Biochemist: The target is CbpM, a chaperone-modulator protein from Betaproteobacteria.

Its sequence: MDEILTGVVVDETGLTLAEFACACGTDATWVLELVAEEVLHPAGGDPEGWRFGGQELNRARRFQRLQRDLGADLDAAAVIIELLDEIDRLKGRLRRAGI

The starting nanobody, numbered sequentially rather than by an antibody scheme: EVQLVESGGGLVQPGGSLRLSCAASGFLIRFGRPIHWVRRAPGKGEELVARIKPKDGTTYYADSVKGRFTISADISKNTAYLQMNSLRVEDTAVYYCARGGPYYDSSGPRLGPDHWGQGTLVTVSS

The two are predicted to dock like this:
């Protein structure tokens, strides 16, 4: 199985838009919408040059779980993802403060 | 479906003010896509007048309107605005609201706006 090798490639060089969509089991239009709404943040300036790392793959799969498990549309899932990011940031600050 | 509906255009004298509205539906403006105001004057091509990304408030203005026009957004009304002050005859144009890209079409990914309103006419004359 090549998932470990794919994960290594993702960690080092990143996936193209087409490769990333394939890894998520979806199409490039869905991925582009997430980038356009700033749910995903690939490296690169334009769609042909975008590269997606493992963190972005984890975010996309989390997004898919929100849509599947909660029936959230794109907008609702995007709000939830942003709130989860803020919670993680706040938890990190609390850990550094010894709380 | 994504829709953008402009309003607020009209006839105004030089030095006057107008406020244009762009009511969005089919998407929330609070996310990462910028909202553009673009104008088309007789004998001229399209000119990007102003752009706002409501998510973080980042704005851009063309040099021709800096200091006179202000773009803003009201997330709760899902609406963007263009406040136009100190209007000049050369501001006469049809003003369009547009949602920024990128987007896909039959030929692949595209940069630039993917949805446009029908426009609202602003006429500045004595």
């Amino acid at each position: 199985m090549d998932e470990i090798l794919t994960g290594v490639v993702v960690d080092e060089t990143g996936l193209t838009l087409a490769e990333f969509a394939c890894a998520c089991g979806t199409d490039a239009t869905w991925v582009l919408e997430l980038v356009a709404e700033e749910v995903l943040h690939p490296a690169g300036g334009d769609p042909e040059g975008w590269r997606f790392g493992g963190q972005e793959l984890n975010r996309a799969r989390r997004f898919q779980r929100l849509q599947r498990d909660l029936g959230a549309d794109l907008d609702a899932a995007a709000v939830i993802i942003e709130l989860l990011d803020e919670i993680d940031r706040l938890k990190g600050r609390l850990r550094r403060a010894g709380i | 479906e994504v829709q953008l509906v402009e309003s607020g255009g009209g006839l105004v004298q030089p030095g006057g003010s107008l406020r244009l509205s762009c009511a969005a539906s089919g998407f929330l403006i609070r996310f990462g896509r910028p909202i553009h105001w673009v104008r088309r004057a007789p004998g001229k091509g399209e000119e990007l007048v102003a752009r706002i990304k409501p998510k973080d408030g980042t704005t851009y203005y063309a040099d021709s309107v800096k200091g006179r026009f202000t773009i803003s957004a009201d997330i709760s009304k899902n609406t963007a605005y263009l406040q136009m002050n100190s209007l000049r005859v050369e501001d006469t144009a049809v003003y369009y609201c547009a949602r920024g890209g990128p987007y896909y079409d039959s030929s692949g990914p595209r940069l630039g706006p993917d949805h446009w309103g029908q426009g609202t006419l602003v006429t500045v004359s004595s």

What is the site like?

Structural biologist: It is mostly helical and acidic, with target E33, E37, E38, D75 and E82 alongside hydrophobic L32, A36, W50 and V79. Every structure and outcome here is a computed view of the interface, not a laboratory measurement.

Biochemist: The first candidate is G32E in CDR1, where glycine grazes target A36, E37 and E38. Does it bind less well than the start?

Structural biologist: Yes, far less well in the prediction, so the start stays. No reliable pose emerges, plausibly because the new carboxylate repels those glutamates.

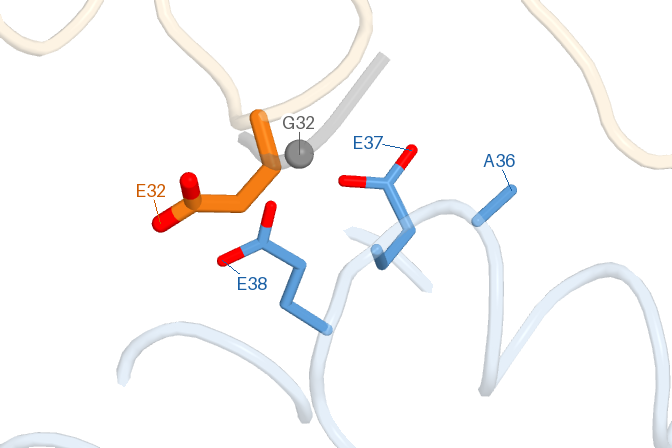
G32E beside target A36, E37 and E38, with the old residue gray, the new orange and the target's blue. Dashes in these pictures mark polar contacts in a single prediction; some don't hold up in repeat predictions, and the text doesn't count them.

Biochemist: Next come K55R in CDR2 and G100E in CDR3. K55 forms salt bridges with target E38 and E82; G100 has no lasting contact. How does affinity change?

Structural biologist: It is predicted to rise, making this the running best. R55 pairs with target E38 and hydrogen-bonds to the E37 backbone, while E100 only brushes target A36. The pose shifts: binder R99 gains a salt bridge to target D75, and binder R30 loses one to E82. Neither substitution can take sole credit.

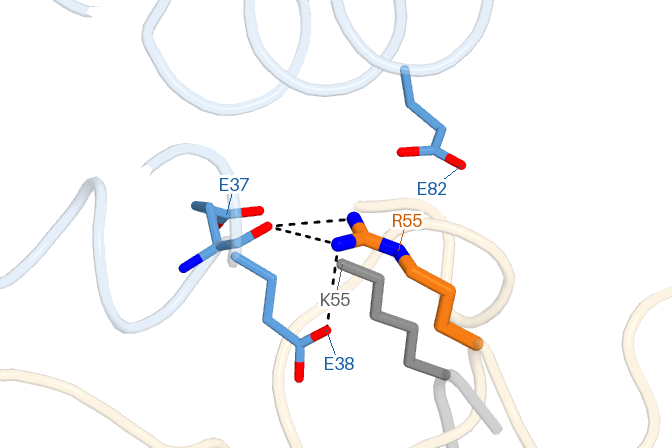
K55R with target E37, E38 and E82.

Biochemist: Binder R33 in CDR1 bridges to target E33 and E37 and rests on A36; P102 in CDR3 lies against target T29, L32 and E33. Might R33Y with P102H bind more poorly?

Structural biologist: Yes, much poorer binding is expected. The nanobody cannot be placed with confidence. Lost charge pairing or a disturbed CDR3 could be responsible.

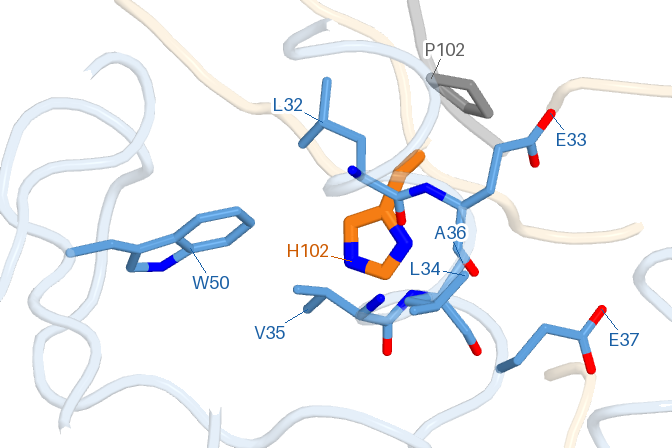
P102H overlaid on the earlier pose, with target L32 through E37 and W50.

Biochemist: In the running best, G32 has no persistent contact. Does G32E enhance binding on this background?

Structural biologist: No, it reduces predicted binding. The glutamate leans on target E37 and sits near E82. Both attempts suggest that this acidic patch disfavors another negative charge.

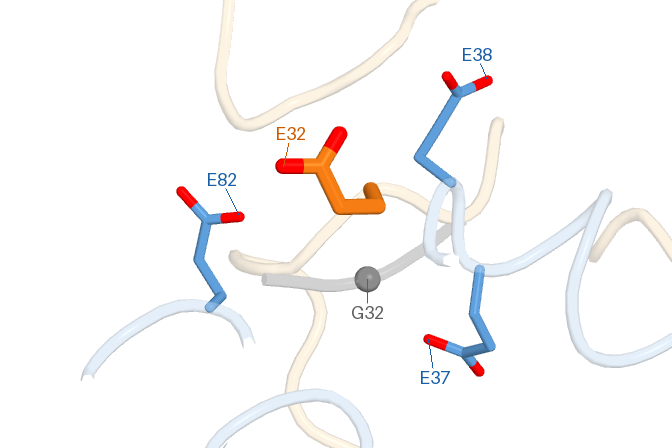
G32E with target E37, E38 and E82.

Biochemist: Binder R55 holds target E38 and the E37 backbone, and P109 in CDR3 contacts target L17 and L32. Is R55I with P109L worth synthesizing for tighter binding?

Structural biologist: No, it is predicted to bind far worse, with no dependable pose. Isoleucine cannot form a salt bridge, and leucine may loosen a loop that proline stiffens, but the effects are not separated.

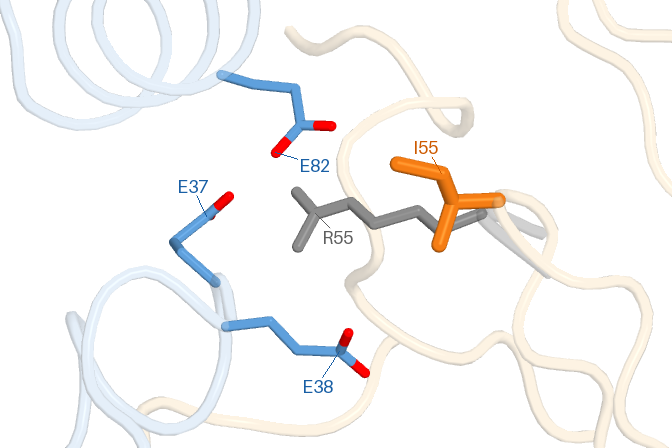
R55I overlaid on the earlier pose, with target E37, E38 and E82.

Biochemist: G32S and R55K change the contact-free glycine and that same arginine. Does this candidate bind less well than the running best?

Structural biologist: No, about as well by prediction, and neither is kept. S32 finds no partner. K55 preserves arginine's contacts and adds target E82, so either positive side chain seems to suit this spot.

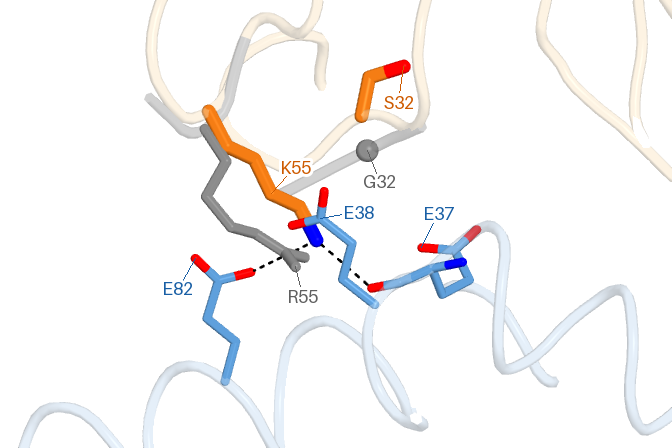
R55K and G32S with target E37, E38 and E82.

Biochemist: L28 in CDR1 now lacks a stable contact, while R99 in CDR3 pairs with target E37 and D75. How do L28K and R99Y change affinity?

Structural biologist: They lower it sharply in the prediction, leaving no trustworthy pose. Removing R99's salt bridges is a plausible cause, though L28K may contribute.

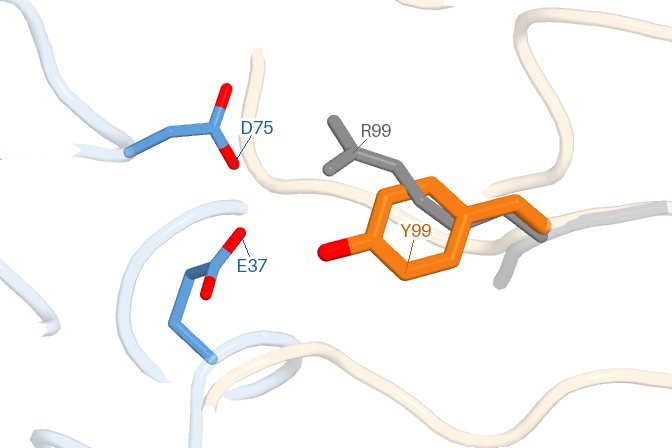
R99Y overlaid on the earlier pose, with target E37 and D75.

Biochemist: P34 in CDR1 skims target A36, and L111 in CDR3 nestles against target L32, V35, A36 and W50. Might P34E with L111F bind more poorly?

Structural biologist: No, similar binding is expected, so the running best stands. Binder E34 makes no steady contact, and F111 covers much the same patch, trading target V35 for P47. That surface apparently accepts another hydrophobic shape. Elsewhere, binder R30 regains target E82 as R99 loses D75.

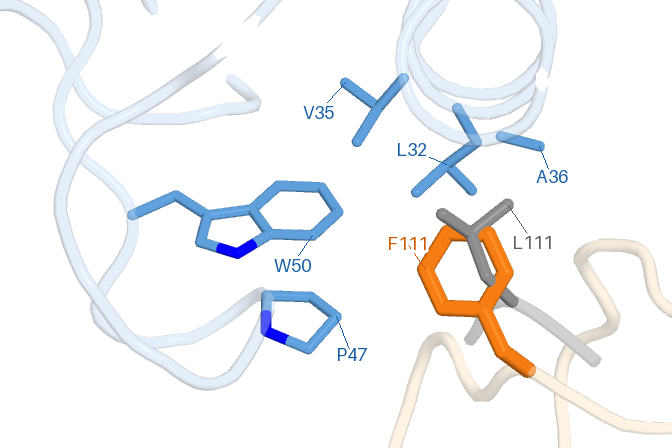
L111F with target L32, V35, A36, P47 and W50.

Biochemist: In CDR3, S107 just reaches target E48, and D114 has no regular target partner. Do S107K and D114G enhance binding?

Structural biologist: Yes, modelled binding improves, and both join the running best. K107 still only grazes target E48, G114 stays clear, and binder P109 swaps target L32 for A28. These contacts explain little; perhaps a more positive net charge suits the acidic target.

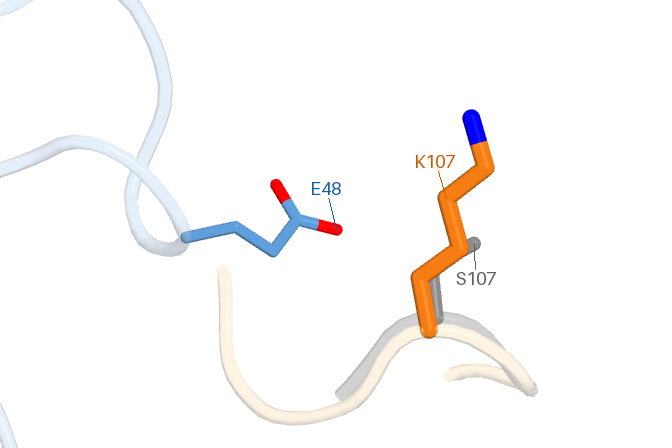
S107K with target E48.

Biochemist: Y103 in CDR3 has no lasting contact with the target. Is Y103W worth making for tighter binding?

Structural biologist: Probably not; computed binding looks unchanged, and tyrosine stays. Tryptophan finds no partner either, so its larger ring presumably adds nothing.

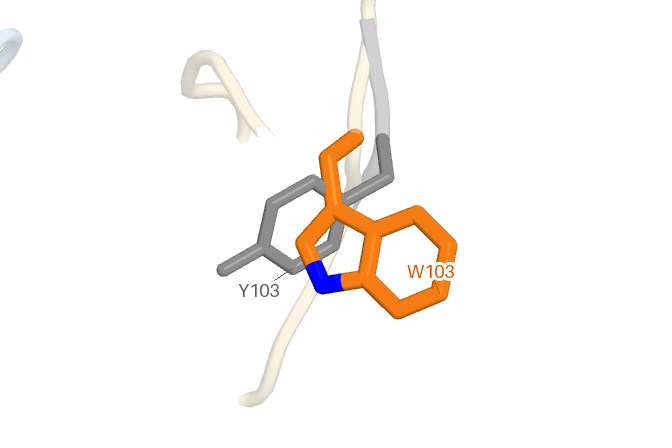
Y103W, with no target residue near enough to draw.

Biochemist: In CDR1, F31 lies on target V79, E82 and L83, and G32 now brushes target E37. Does F31L with G32S bind less well than the running best?

Structural biologist: Yes, less well by prediction. L31 retains only target V79, S32 has no stable contact, and binder R55 switches its salt bridge from target E38 to E37. Reduced packing without enough compensation may explain it, though serine could matter too.

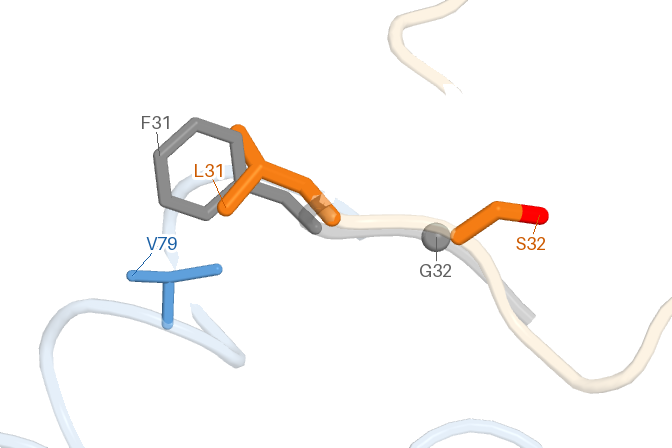
F31L and G32S with target V79, the old binder overlaid on the new pose.

Biochemist: How does F31P, replacing that same ring on target V79, E82 and L83, change affinity?

Structural biologist: It raises predicted affinity and gives a new running best. Proline has no steady contact itself, but neighboring R30 now lies against target E37 and V79 and forms a salt bridge with E37. Binder R55 loses its links to target E82 and the E37 backbone. Proline may shape CDR1 to favor R30 in a way leucine does not.

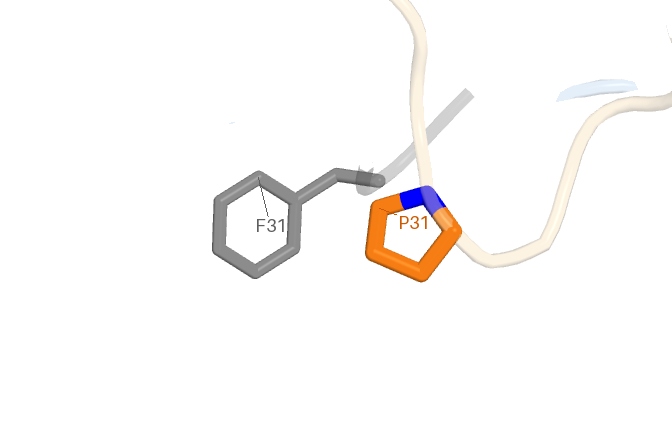
F31P, the old binder overlaid on the new pose, with no target residue near enough to draw.

Biochemist: K53 in CDR2 pairs with target E38, and binder L111 sits on target L32, A36 and W50. Might K53N with L111I bind more poorly?

Structural biologist: Yes, far poorer binding is expected. N53 hardly reaches target E38, whereas I111 keeps leucine's contacts and adds V35. That points toward the lost salt bridge without isolating it.

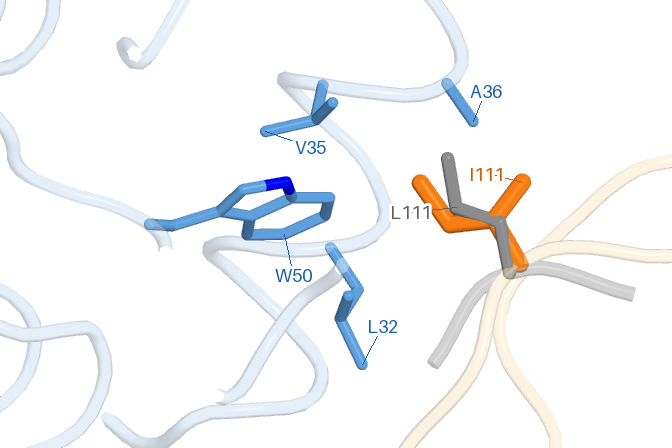
L111I with target L32, V35, A36 and W50.

Biochemist: Binder R55 also pairs with target E38. Does R55N enhance binding?

Structural biologist: No, predicted binding is about the same, and arginine stays. Asparagine gives up the contact, which may be dispensable while binder K53 still serves target E38.

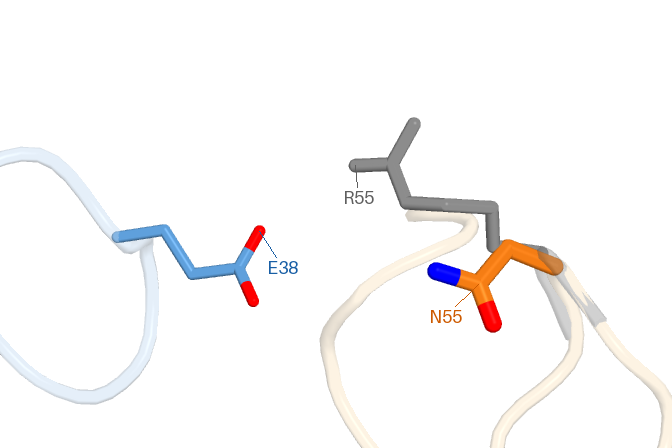
R55N with target E38.

Biochemist: In CDR3, R110 rests on target P47, and L111 on target L32, A36 and W50. Is R110Y with L111W worth synthesizing?

Structural biologist: No, it is predicted to bind much worse. Y110 loses target P47 and W111 loses L32, while binder Y104 exchanges its hydrogen bond to target T29 for packing on A28 and L32. The bulky rings may together displace the loop.

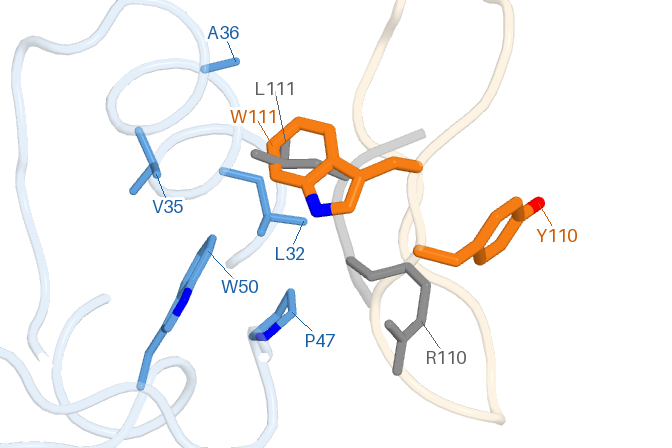
L111W and R110Y with target L32, V35, A36, P47 and W50.

Biochemist: R33G and R110G remove one arginine bridging to target E33 and E37 and another touching P47. Does this candidate bind less well than the running best?

Structural biologist: Yes, far less well in the prediction. G33 offers only a backbone hydrogen bond to target E37, and G110 merely skims target L32 and P47. Binder R30 also loses target E37 and V79. Missing charges and floppier loops could both contribute.

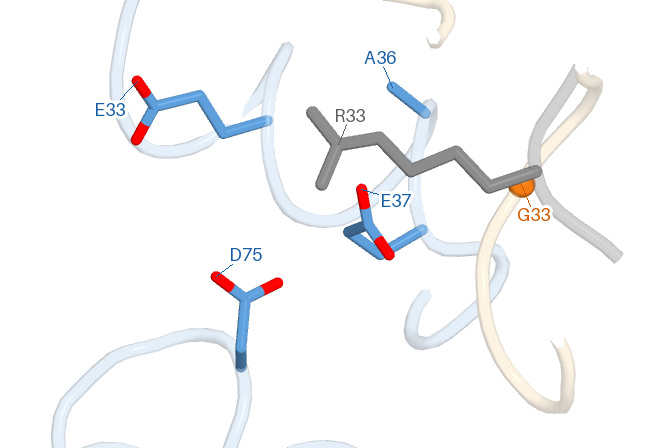
R33G with target E33, A36, E37 and D75.

Biochemist: In CDR3, E100 lightly touches target A36, as K107 does target E48. How do E100L and K107Y change affinity?

Structural biologist: They lower computed affinity greatly. L100 has no lasting contact, and Y107 settles on target P47. The pose shifts, and binder R33 loses target E33 and A36, which may outweigh the new packing.

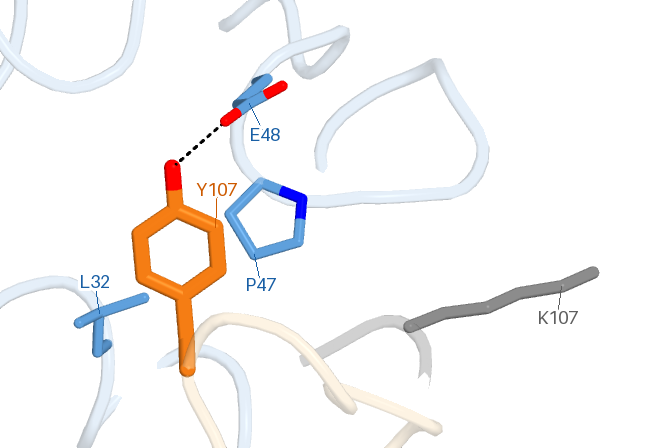
K107Y with target L32, P47 and E48, the old binder overlaid on the new pose.

Biochemist: Which design is best overall?

Structural biologist: The one carrying F31P, K55R, G100E, S107K and D114G. It is predicted to bind far better than the start, with moderate confidence in its interface.

Its sequence: EVQLVESGGGLVQPGGSLRLSCAASGFLIRPGRPIHWVRRAPGKGEELVARIKPRDGTTYYADSVKGRFTISADISKNTAYLQMNSLRVEDTAVYYCAREGPYYDSKGPRLGPGHWGQGTLVTVSS

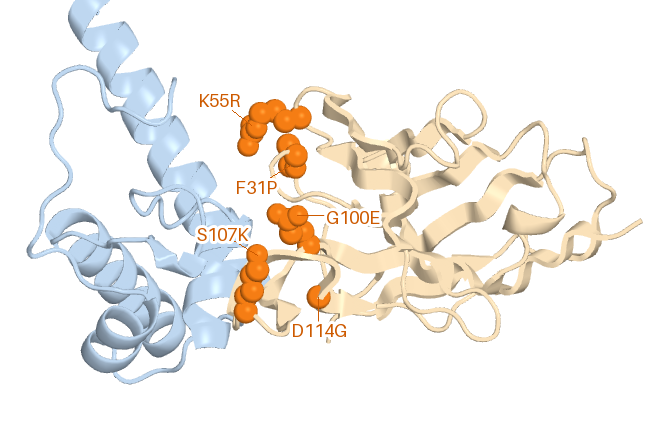
The final complex, with the target pale blue, the binder pale orange and side chains differing from the start as orange spheres.

Biochemist: What does this target want from a binder?

Structural biologist: The predictions favor positive side chains facing its acids: binder R30 at target E37 and E82, R33 at E33 and E37, K53 at E38, and R99 at D75. Binder position 55 is more forgiving, and proline at 31 seems to help by positioning R30.

In CDR3 they favor a moderately sized hydrophobic residue at 111 against target L32, A36 and W50, supported by binder P102 on target T29, L32 and E33, P109 on L17, and R110 on P47.

They disfavor glutamate at binder position 32. They also argue against removing R33, K53 or R99, replacing those CDR3 prolines, or putting large rings at both 110 and 111, although those warnings all rest on paired substitutions.